The target is a TIGR03668 family PPOX class F420-dependent oxidoreductase from a Nitrososphaerota archaeon. The site is mostly a face of beta strands, with hydrophobic side chains bordered by charged ones. A 69-residue minibinder covers it mainly with its second and third helices and the loop that follows them.

Target sequence: MFRGDNPVLLLNEEAESYLRTKERGFLATMGKEGPTVIPVCFAYESGKIYSAIDRKPKSGRELARVKNIKKNPRVAFILDTYSDDWRRLSYLLVHGKASLVREPSEEGRAKELLLSKYPQYRWLGLDGSRTIRVTIESLKFWKFQPEASPG

Starting binder: MLDLLDELFDEDDEDFSPEAREFFKDFKKDVYELIKEGGDDEEDQELILAVAAKAAARFPMRHFKKKKH

In silico complex, binder last:
Amino acid sequence: MFRGDNPVLLLNEEAESYLRTKERGFLATMGKEGPTVIPVCFAYESGKIYSAIDRKPKSGRELARVKNIKKNPRVAFILDTYSDDWRRLSYLLVHGKASLVREPSEEGRAKELLLSKYPQYRWLGLDGSRTIRVTIESLKFWKFQPEASPG
Amino acid sequence: MLDLLDELFDEDDEDFSPEAREFFKDFKKDVYELIKEGGDDEEDQELILAVAAKAAARFPMRHFKKKKH
Repeated sequence: MFRGDNPVLLLNEEAESYLRTKERGFLATMGKEGPTVIPVCFAYESGKIYSAIDRKPKSGRELARVKNIKKNPRVAFILDTYSDDWRRLSYLLVHGKASLVREPSEEGRAKELLLSKYPQYRWLGLDGSRTIRVTIESLKFWKFQPEASPG
Repeated sequence: MLDLLDELFDEDDEDFSPEAREFFKDFKKDVYELIKEGGDDEEDQELILAVAAKAAARFPMRHFKKKKH
């Protein structure tokens, strides 16, 4: 929720733009034998990262990332930009908590964001899918600045 | 934990360009600060280190080192 023009949000504009525009990220969840890291498609709004999960199969088999977040909601997430031109390197490193979205209105909004960012979902369909929400607790955004002075 | 980060990122390697050394220093600092914000929880530290290692695997180390003759 915004409370008018928030200077902190303006100072983080590059990080939010990064979250809105980057195509894939890597999500770490804690499994039985340590972290599992997978690539995900995602959408961002208001301190939350949303990723769609395939429908649960009729066999009842559950995805590892869903099992993991149900046992331990702590997650890490990273976006990076690679370039052979080192002045174009950047990353966003995130720590937060994940859960399945349960509120129908939030589910609908998350699906709207995903459809807008990934037209492929119109063809593949998001009906019956579930959504993971990552609530961001901490983040570090870095962009290469070749003439930055210390301090 | 810092020992593991030092093993992932050798910022003192003189074969790296100044840009590469600054990148590794900043990346290691951000990882450490995020771990500190999570407290002493080993699972949080492992999660953050895992995504940091994933990012490091995407960085082409040969492009960060000075060319030799």

Nothing here is measured: the structures and the effects on binding are a prediction model's presumably reasonable guesses. Each variant is built on the best design so far, called the parent, and every replaced residue belongs to the binder.

## Variant 1: positions 23 and 33

Valine goes in place of both Phe23 and Glu33 in helix 2. Phe23 rests against target Leu89, Tyr91 and Trp142, while Glu33 forms a salt bridge with target Lys140. This variant should bind far less tightly than the parent. It has no reliable bound pose, plausibly because valine can supply neither the ring's broad surface nor the charge.

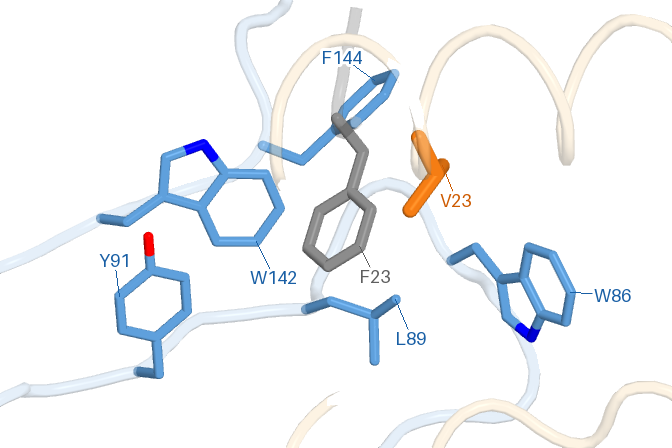
Valine in place of Phe23 near target Leu89, Tyr91 and Trp142, with the old side chain gray, the new one orange and target residues blue. Only one of the repeated predictions is pictured each time, with dashes for its possible hydrogen bonds; the discussion ignores those that don't recur across predictions.

## Variant 2: positions 34 and 41

Alanine in place of Leu34 comes with proline in place of Asp41. The helix 2 leucine touches target Leu93, Val94, His95 and Ser138, and the loop aspartate pairs with target Arg74. The replacements leave the predicted hold much looser. The binder cannot be placed with confidence. Lost packing, the missing charge or a stiffened loop could each contribute.

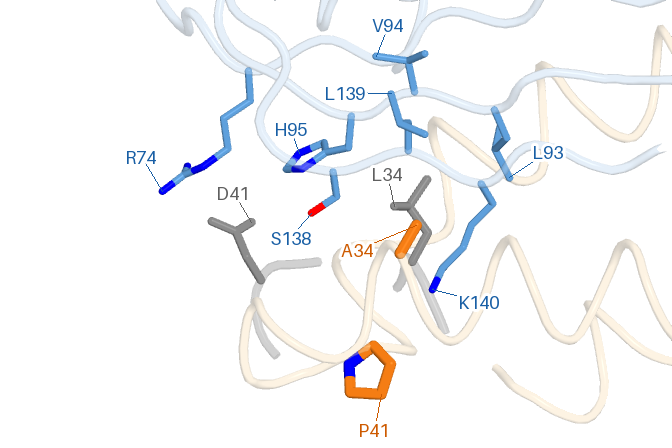
Alanine in place of Leu34 and proline in place of Asp41, laid onto the parent's pose near target Arg74, Leu93 and His95.

## Variant 3: positions 27 and 34

Helix 2 takes methionine in place of Phe27 and isoleucine in place of Leu34. Phe27 contacts target Ile78 and Tyr91, and Leu34 lies along target Leu93 to His95. After these replacements, the computed affinity is far lower. No dependable pose emerges. Both new residues are hydrophobic, which suggests that shape matters at one or both positions.

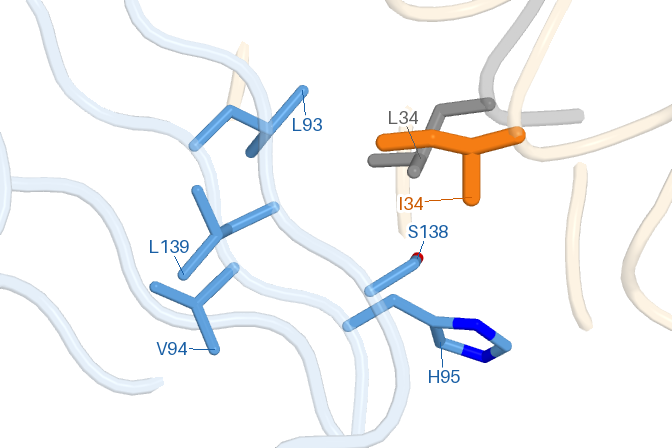
Isoleucine in place of Leu34 near target Leu93, His95 and Ser138.

## Variant 4: positions 27 and 47

Here glutamine stands in place of Phe27, the ring against target Ile78 and Tyr91, and isoleucine in place of Leu47. That helix 3 leucine touches target Ala28, Thr29, Met30, Arg74 and Val75. The pair is predicted to weaken binding greatly. The pose becomes uncertain, perhaps because an amide suits the hydrophobic patch poorly, though isoleucine's different branching may also count.

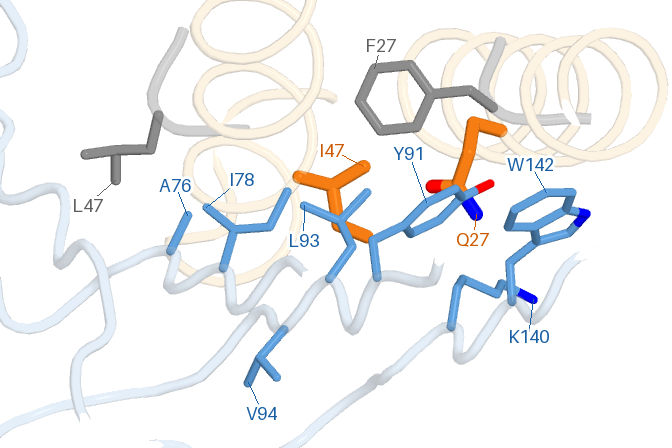
Glutamine in place of Phe27 and isoleucine in place of Leu47, laid onto the parent's pose near target Ala76, Ile78 and Tyr91.

## Variant 5: positions 26 and 55

This variant has asparagine in place of Asp26 and leucine in place of Ala55. Asp26, in helix 2, hydrogen bonds with target Tyr91 and Trp142, and Ala55, in helix 3, touches target Ile78. With these replacements, predicted affinity climbs sharply, and this becomes the parent.

Asn26 keeps the same bonds, while Leu55 reaches target Asp80 as well as Ile78. Binder Glu22 and Phe23 pick up target Phe144, although binder Val31 and Arg58 lose some packing. Leucine may fill space that alanine leaves empty, and a neutral amide may be easier to bury than a carboxylate, but the credit cannot be divided.

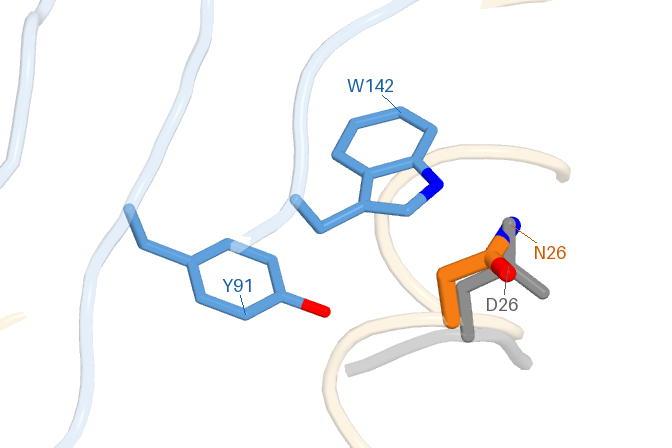
Asparagine in place of Asp26 beside target Tyr91 and Trp142.

## Variant 6: positions 24 and 50

Serine goes in place of Phe24, which grazes target Trp86 from helix 2, and methionine in place of Ala50, which meets target Pro35 from helix 3. The variant should bind about as well as the parent, which stays. Met50 extends to target Val37, but binder Phe23, Phe27 and Val51 each lose some packing, so gains and losses may cancel.

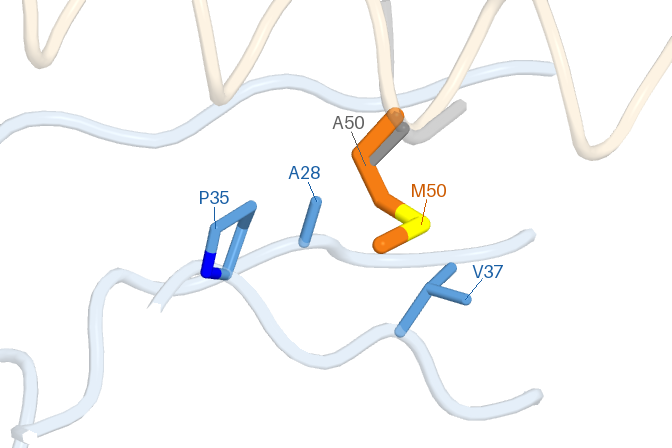
Methionine in place of Ala50 near target Ala28, Pro35 and Val37.

## Variant 7: positions 20 and 31

Helix 2 gets threonine in place of Ala20, which touches target Trp86, and methionine in place of Val31, which only brushes target Leu93. This leaves the modelled hold far looser. Thr20 keeps its contact and Met31 settles against target Leu93, while binder Ile48 and Val51 lose contacts with the strands. The added bulk may nudge helix 3 out of position.

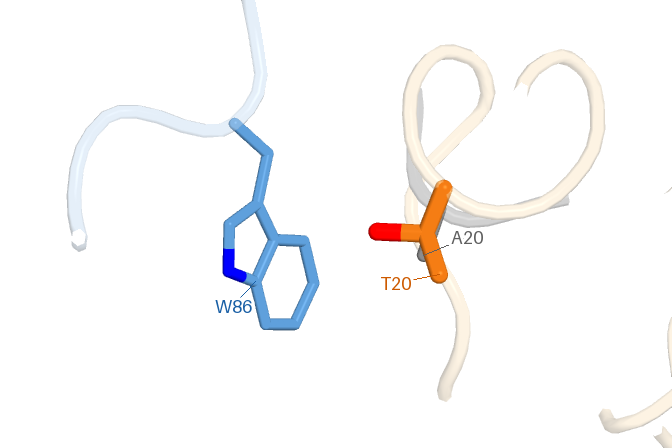
Threonine in place of Ala20 beside target Trp86.

## Variant 8: positions 47 and 59

Valine goes in place of both Leu47, on the patch around target Ala28 and Val75, and Phe59, a loop residue against target Tyr82, Trp86 and Leu89. Afterward, the expected affinity is about the same, and the parent stays. Val47 keeps most of its patch, trading target Arg74 for Ala76, while Val59 just skims target Leu89. Binder Glu37, Glu46 and Arg58 gain contacts that may compensate.

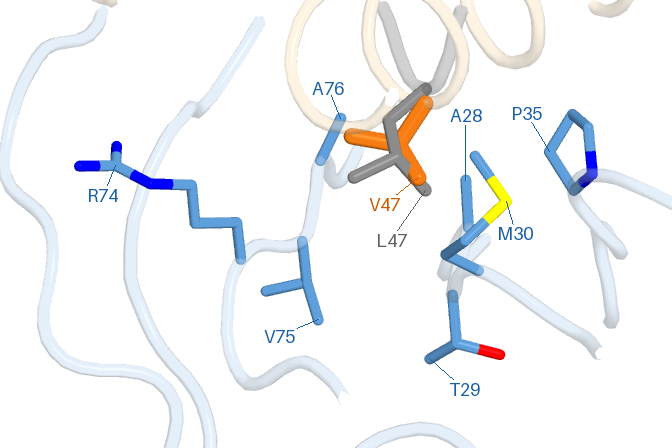
Valine in place of Leu47 near target Ala28, Met30, Val75 and Ala76.

## Variant 9: positions 19 and 23

Next is aspartate in place of Glu19 and glutamine in place of Phe23, both in helix 2. Glu19 pairs with target Arg87 and touches Trp86 and Phe144, while Phe23 sits among target Leu89, Tyr91, Trp142 and Phe144. The replacements greatly weaken predicted binding. No convincing pose remains. Glutamine probably fits this aromatic cluster poorly, and the shorter acid may miss its partner.

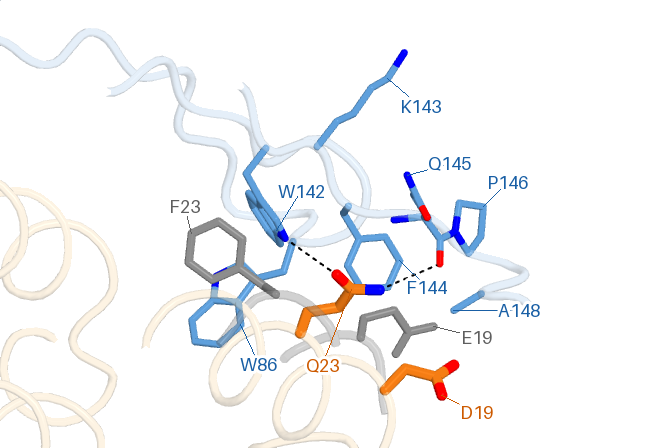
Aspartate in place of Glu19 and glutamine in place of Phe23 near target Trp86, Trp142 and Phe144.

## Variant 10: positions 44 and 51

Helix 3 takes serine in place of Asp44 and lysine in place of Val51. Asp44 makes a salt bridge with target Arg74 and a hydrogen bond with His95. Val51 covers target Ala28, Ala76, Phe77 and Ile78. Here the computed affinity drops steeply. The binder finds no clear position, likely because a charge lands on a hydrophobic patch as a salt bridge disappears.

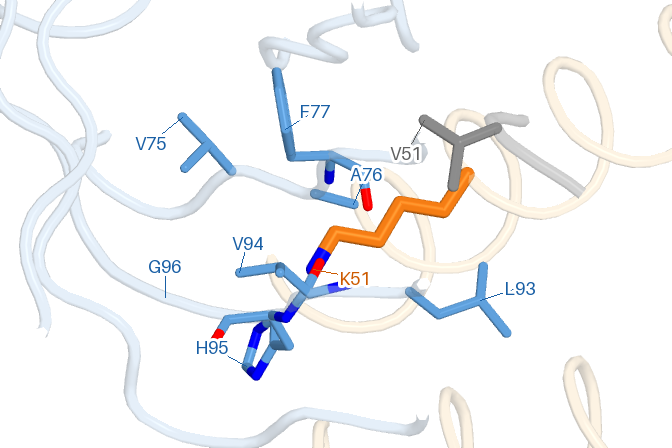
Lysine in place of Val51, laid onto the parent's pose near target Ala76, Phe77 and Leu93.

## Variant 11: positions 27 and 50

Tyrosine in place of Phe27 accompanies serine in place of Ala50. Phe27 lies against target Ile78, Tyr91 and Leu93, and Ala50 against target Pro35. This variant should bind much less tightly than the parent. Its placement is too uncertain to read contacts from. Each replacement adds a hydroxyl at a largely nonpolar contact, where it may lack a hydrogen bond partner.

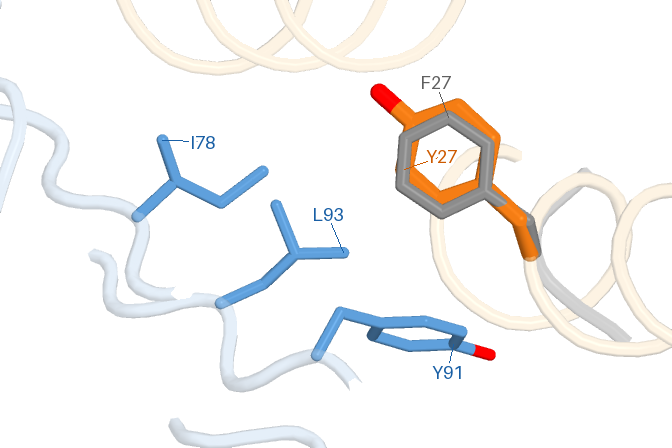
Tyrosine in place of Phe27, laid onto the parent's pose near target Ile78, Tyr91 and Leu93.

## Variant 12: positions 22 and 35

Helix 2 has leucine in place of Glu22, which touches target Trp142 and Phe144, and valine in place of Ile35, which has no lasting target contact. This leaves the predicted hold about as it was, and neither is kept. Leu22 retains only target Phe144, and Val35 stays clear of the target, so both positions seem peripheral.

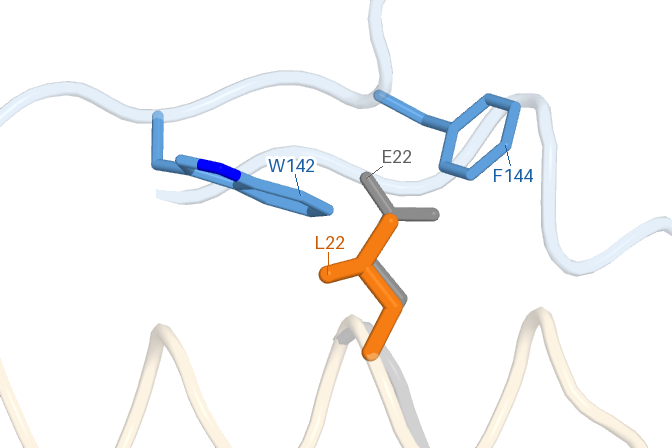
Leucine in place of Glu22 near target Trp142 and Phe144.

## Variant 13: positions 47 and 58

Alanine goes in place of Leu47 and lysine in place of Arg58, both in helix 3. Leu47 fills the patch around target Met30 and Val75, and Arg58 forms a salt bridge with target Asp80. After the change, the modelled affinity is far lower. There is no trustworthy pose. Since lysine keeps the charge, losing leucine's bulk is the likelier cause, though it is not tested alone.

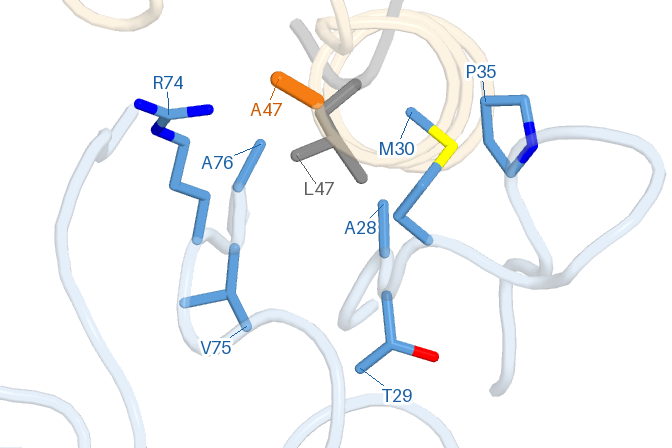
Alanine in place of Leu47, laid onto the parent's pose near target Ala28, Met30 and Val75.

## Variant 14: positions 34 and 54

This one combines alanine in place of Leu34 with glutamate in place of Lys54. Leu34 touches target Leu93, His95, Ser138 and Lys140, and Lys54 reaches target Phe26 and Val37 from helix 3. Expected binding is essentially unchanged, so the parent stays.

Ala34 makes only glancing contact, while Glu54 keeps both neighbours, suggesting that its carbon chain matters more than its charge. The same alanine appears in variant 2, so that loss may reflect the proline or the different parent.

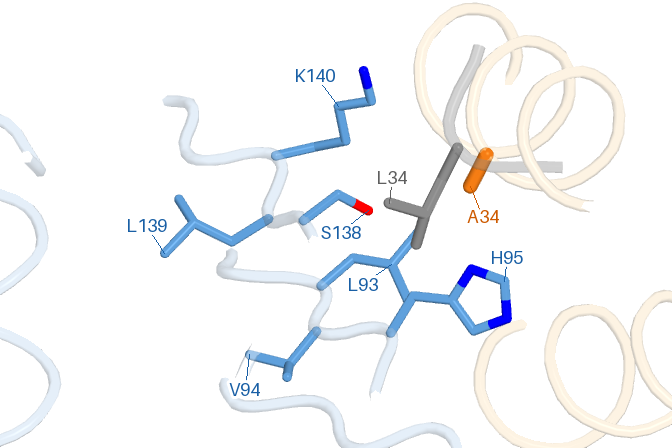
Alanine in place of Leu34 near target Leu93, His95 and Lys140.

## Variant 15: positions 47 and 55

Isoleucine goes in place of Leu47, beside target Met30 and Val75, and aspartate in place of Leu55, which touches target Ile78 and Asp80. With this pair, predicted affinity falls a long way. No bound arrangement is well supported. Aspartate probably repels target Asp80, but isoleucine also features in variant 4 and may share the blame.

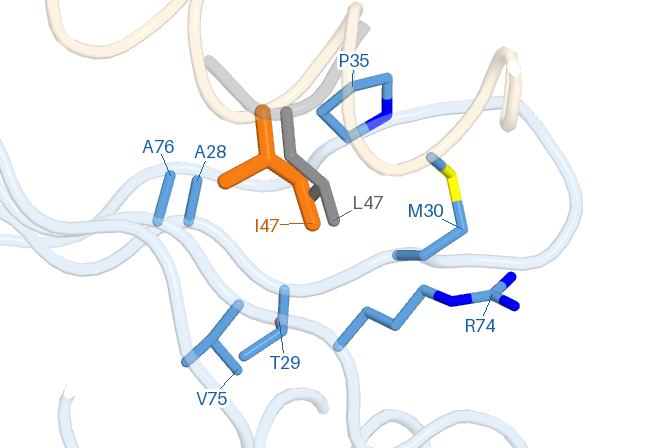
Isoleucine in place of Leu47, laid onto the parent's pose near target Ala28, Met30 and Val75.

## Variant 16: positions 58 and 64

Leucine goes in place of both Arg58, the salt bridge partner of target Asp80, and Phe64, a loop residue resting on target Trp86. The variant should bind more tightly than the parent, and it takes over that role.

Leu58 lies against target Phe26, Leu64 moves to target Tyr82 and Leu89, and binder Phe59 gains contact with target Asp80. The new hydrophobic packing apparently outweighs the lost salt bridge, though either replacement could be responsible.

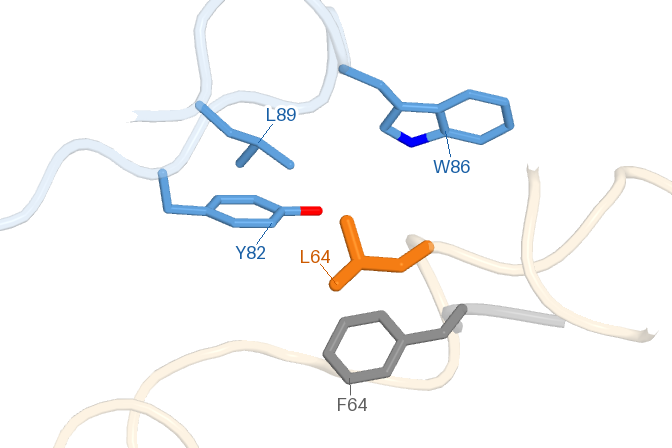
Leucine in place of Phe64 near target Tyr82, Trp86 and Leu89.

## Variant 17: positions 27 and 51

Methionine in place of Phe27 is paired with alanine in place of Val51. Phe27 contacts target Ile78, Tyr91 and Leu93, and Val51 contacts target Ala76 and Ile78. The replacements leave the computed hold looser than the parent's. Met27 keeps only target Tyr91, including the backbone hydrogen bond, and Ala51 only target Ile78. Thinner packing at the centre is the likely reason.

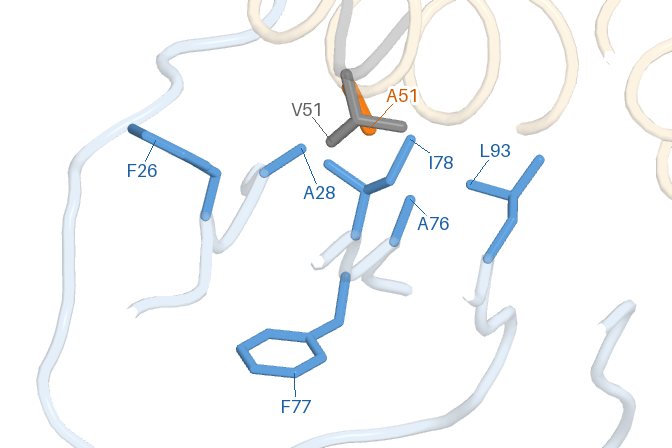
Alanine in place of Val51 near target Ala28, Ala76 and Ile78.

## Variant 18: positions 51 and 54

Alanine goes in place of Val51, over target Ala76 and Ile78, and tyrosine in place of Lys54, against target Phe26 and Val37. Afterward, the predicted affinity is much lower. Tyr54 keeps those neighbours, but Ala51 hardly reaches the strands, and binder Phe23, Phe27 and Leu34 each lose some packing. A gap beside a bulky ring may disturb the seating of both helices.

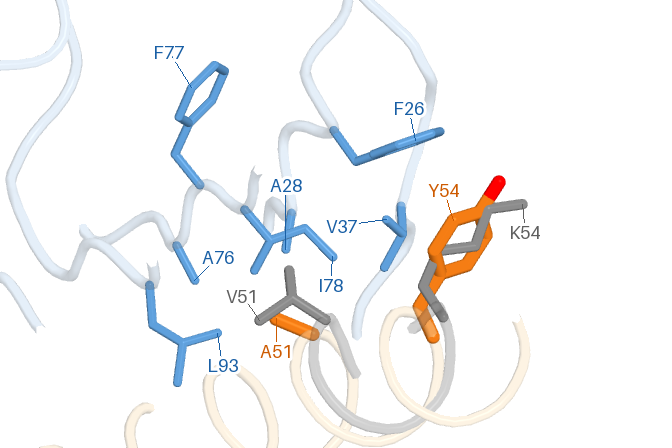
Alanine in place of Val51 and tyrosine in place of Lys54 near target Phe26, Val37, Ala76 and Ile78.

## The resulting design

The best design is variant 16, predicted to bind far more tightly than the start. It carries asparagine in place of Asp26 and leucine in place of Ala55, Arg58 and Phe64.

Final binder: MLDLLDELFDEDDEDFSPEAREFFKNFKKDVYELIKEGGDDEEDQELILAVAAKLAALFPMRHLKKKKH

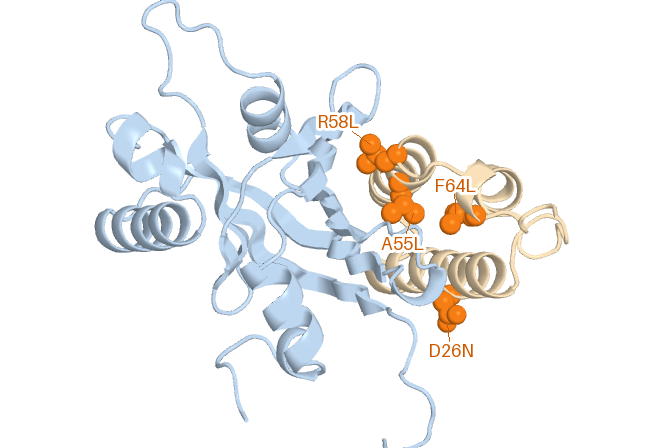
The whole final complex, with the target pale blue, the binder pale orange and the side chains that differ from the start as orange spheres.

## What this target wants

The predictions favor a closely fitted hydrophobic centre: binder Phe23 against target Tyr91 and Trp142, binder Phe27 and Val51 around target Ile78, and binder Leu47 near target Met30, where valine also appears acceptable. Around it, the favored design keeps polar partners, with binder Asn26 at target Trp142, Glu33 at target Lys140, and Asp44 at target Arg74 and His95. Toward the binder's C-terminus, the predictions favor leucines at 55, 58 and 64, and the salt bridge to target Asp80 appears dispensable.

Binder positions 22, 24, 34, 35, 50, 54 and 59 each accept a replacement in at least one pairing. Because every variant changes two residues, any rule for a single position remains an inference. With that caution, the predictions argue against polar or charged side chains at binder positions 23, 27, 51 and 55, swapping either central phenylalanine, shrinking 47 or 51 to alanine, and enlarging 20 and 31 together.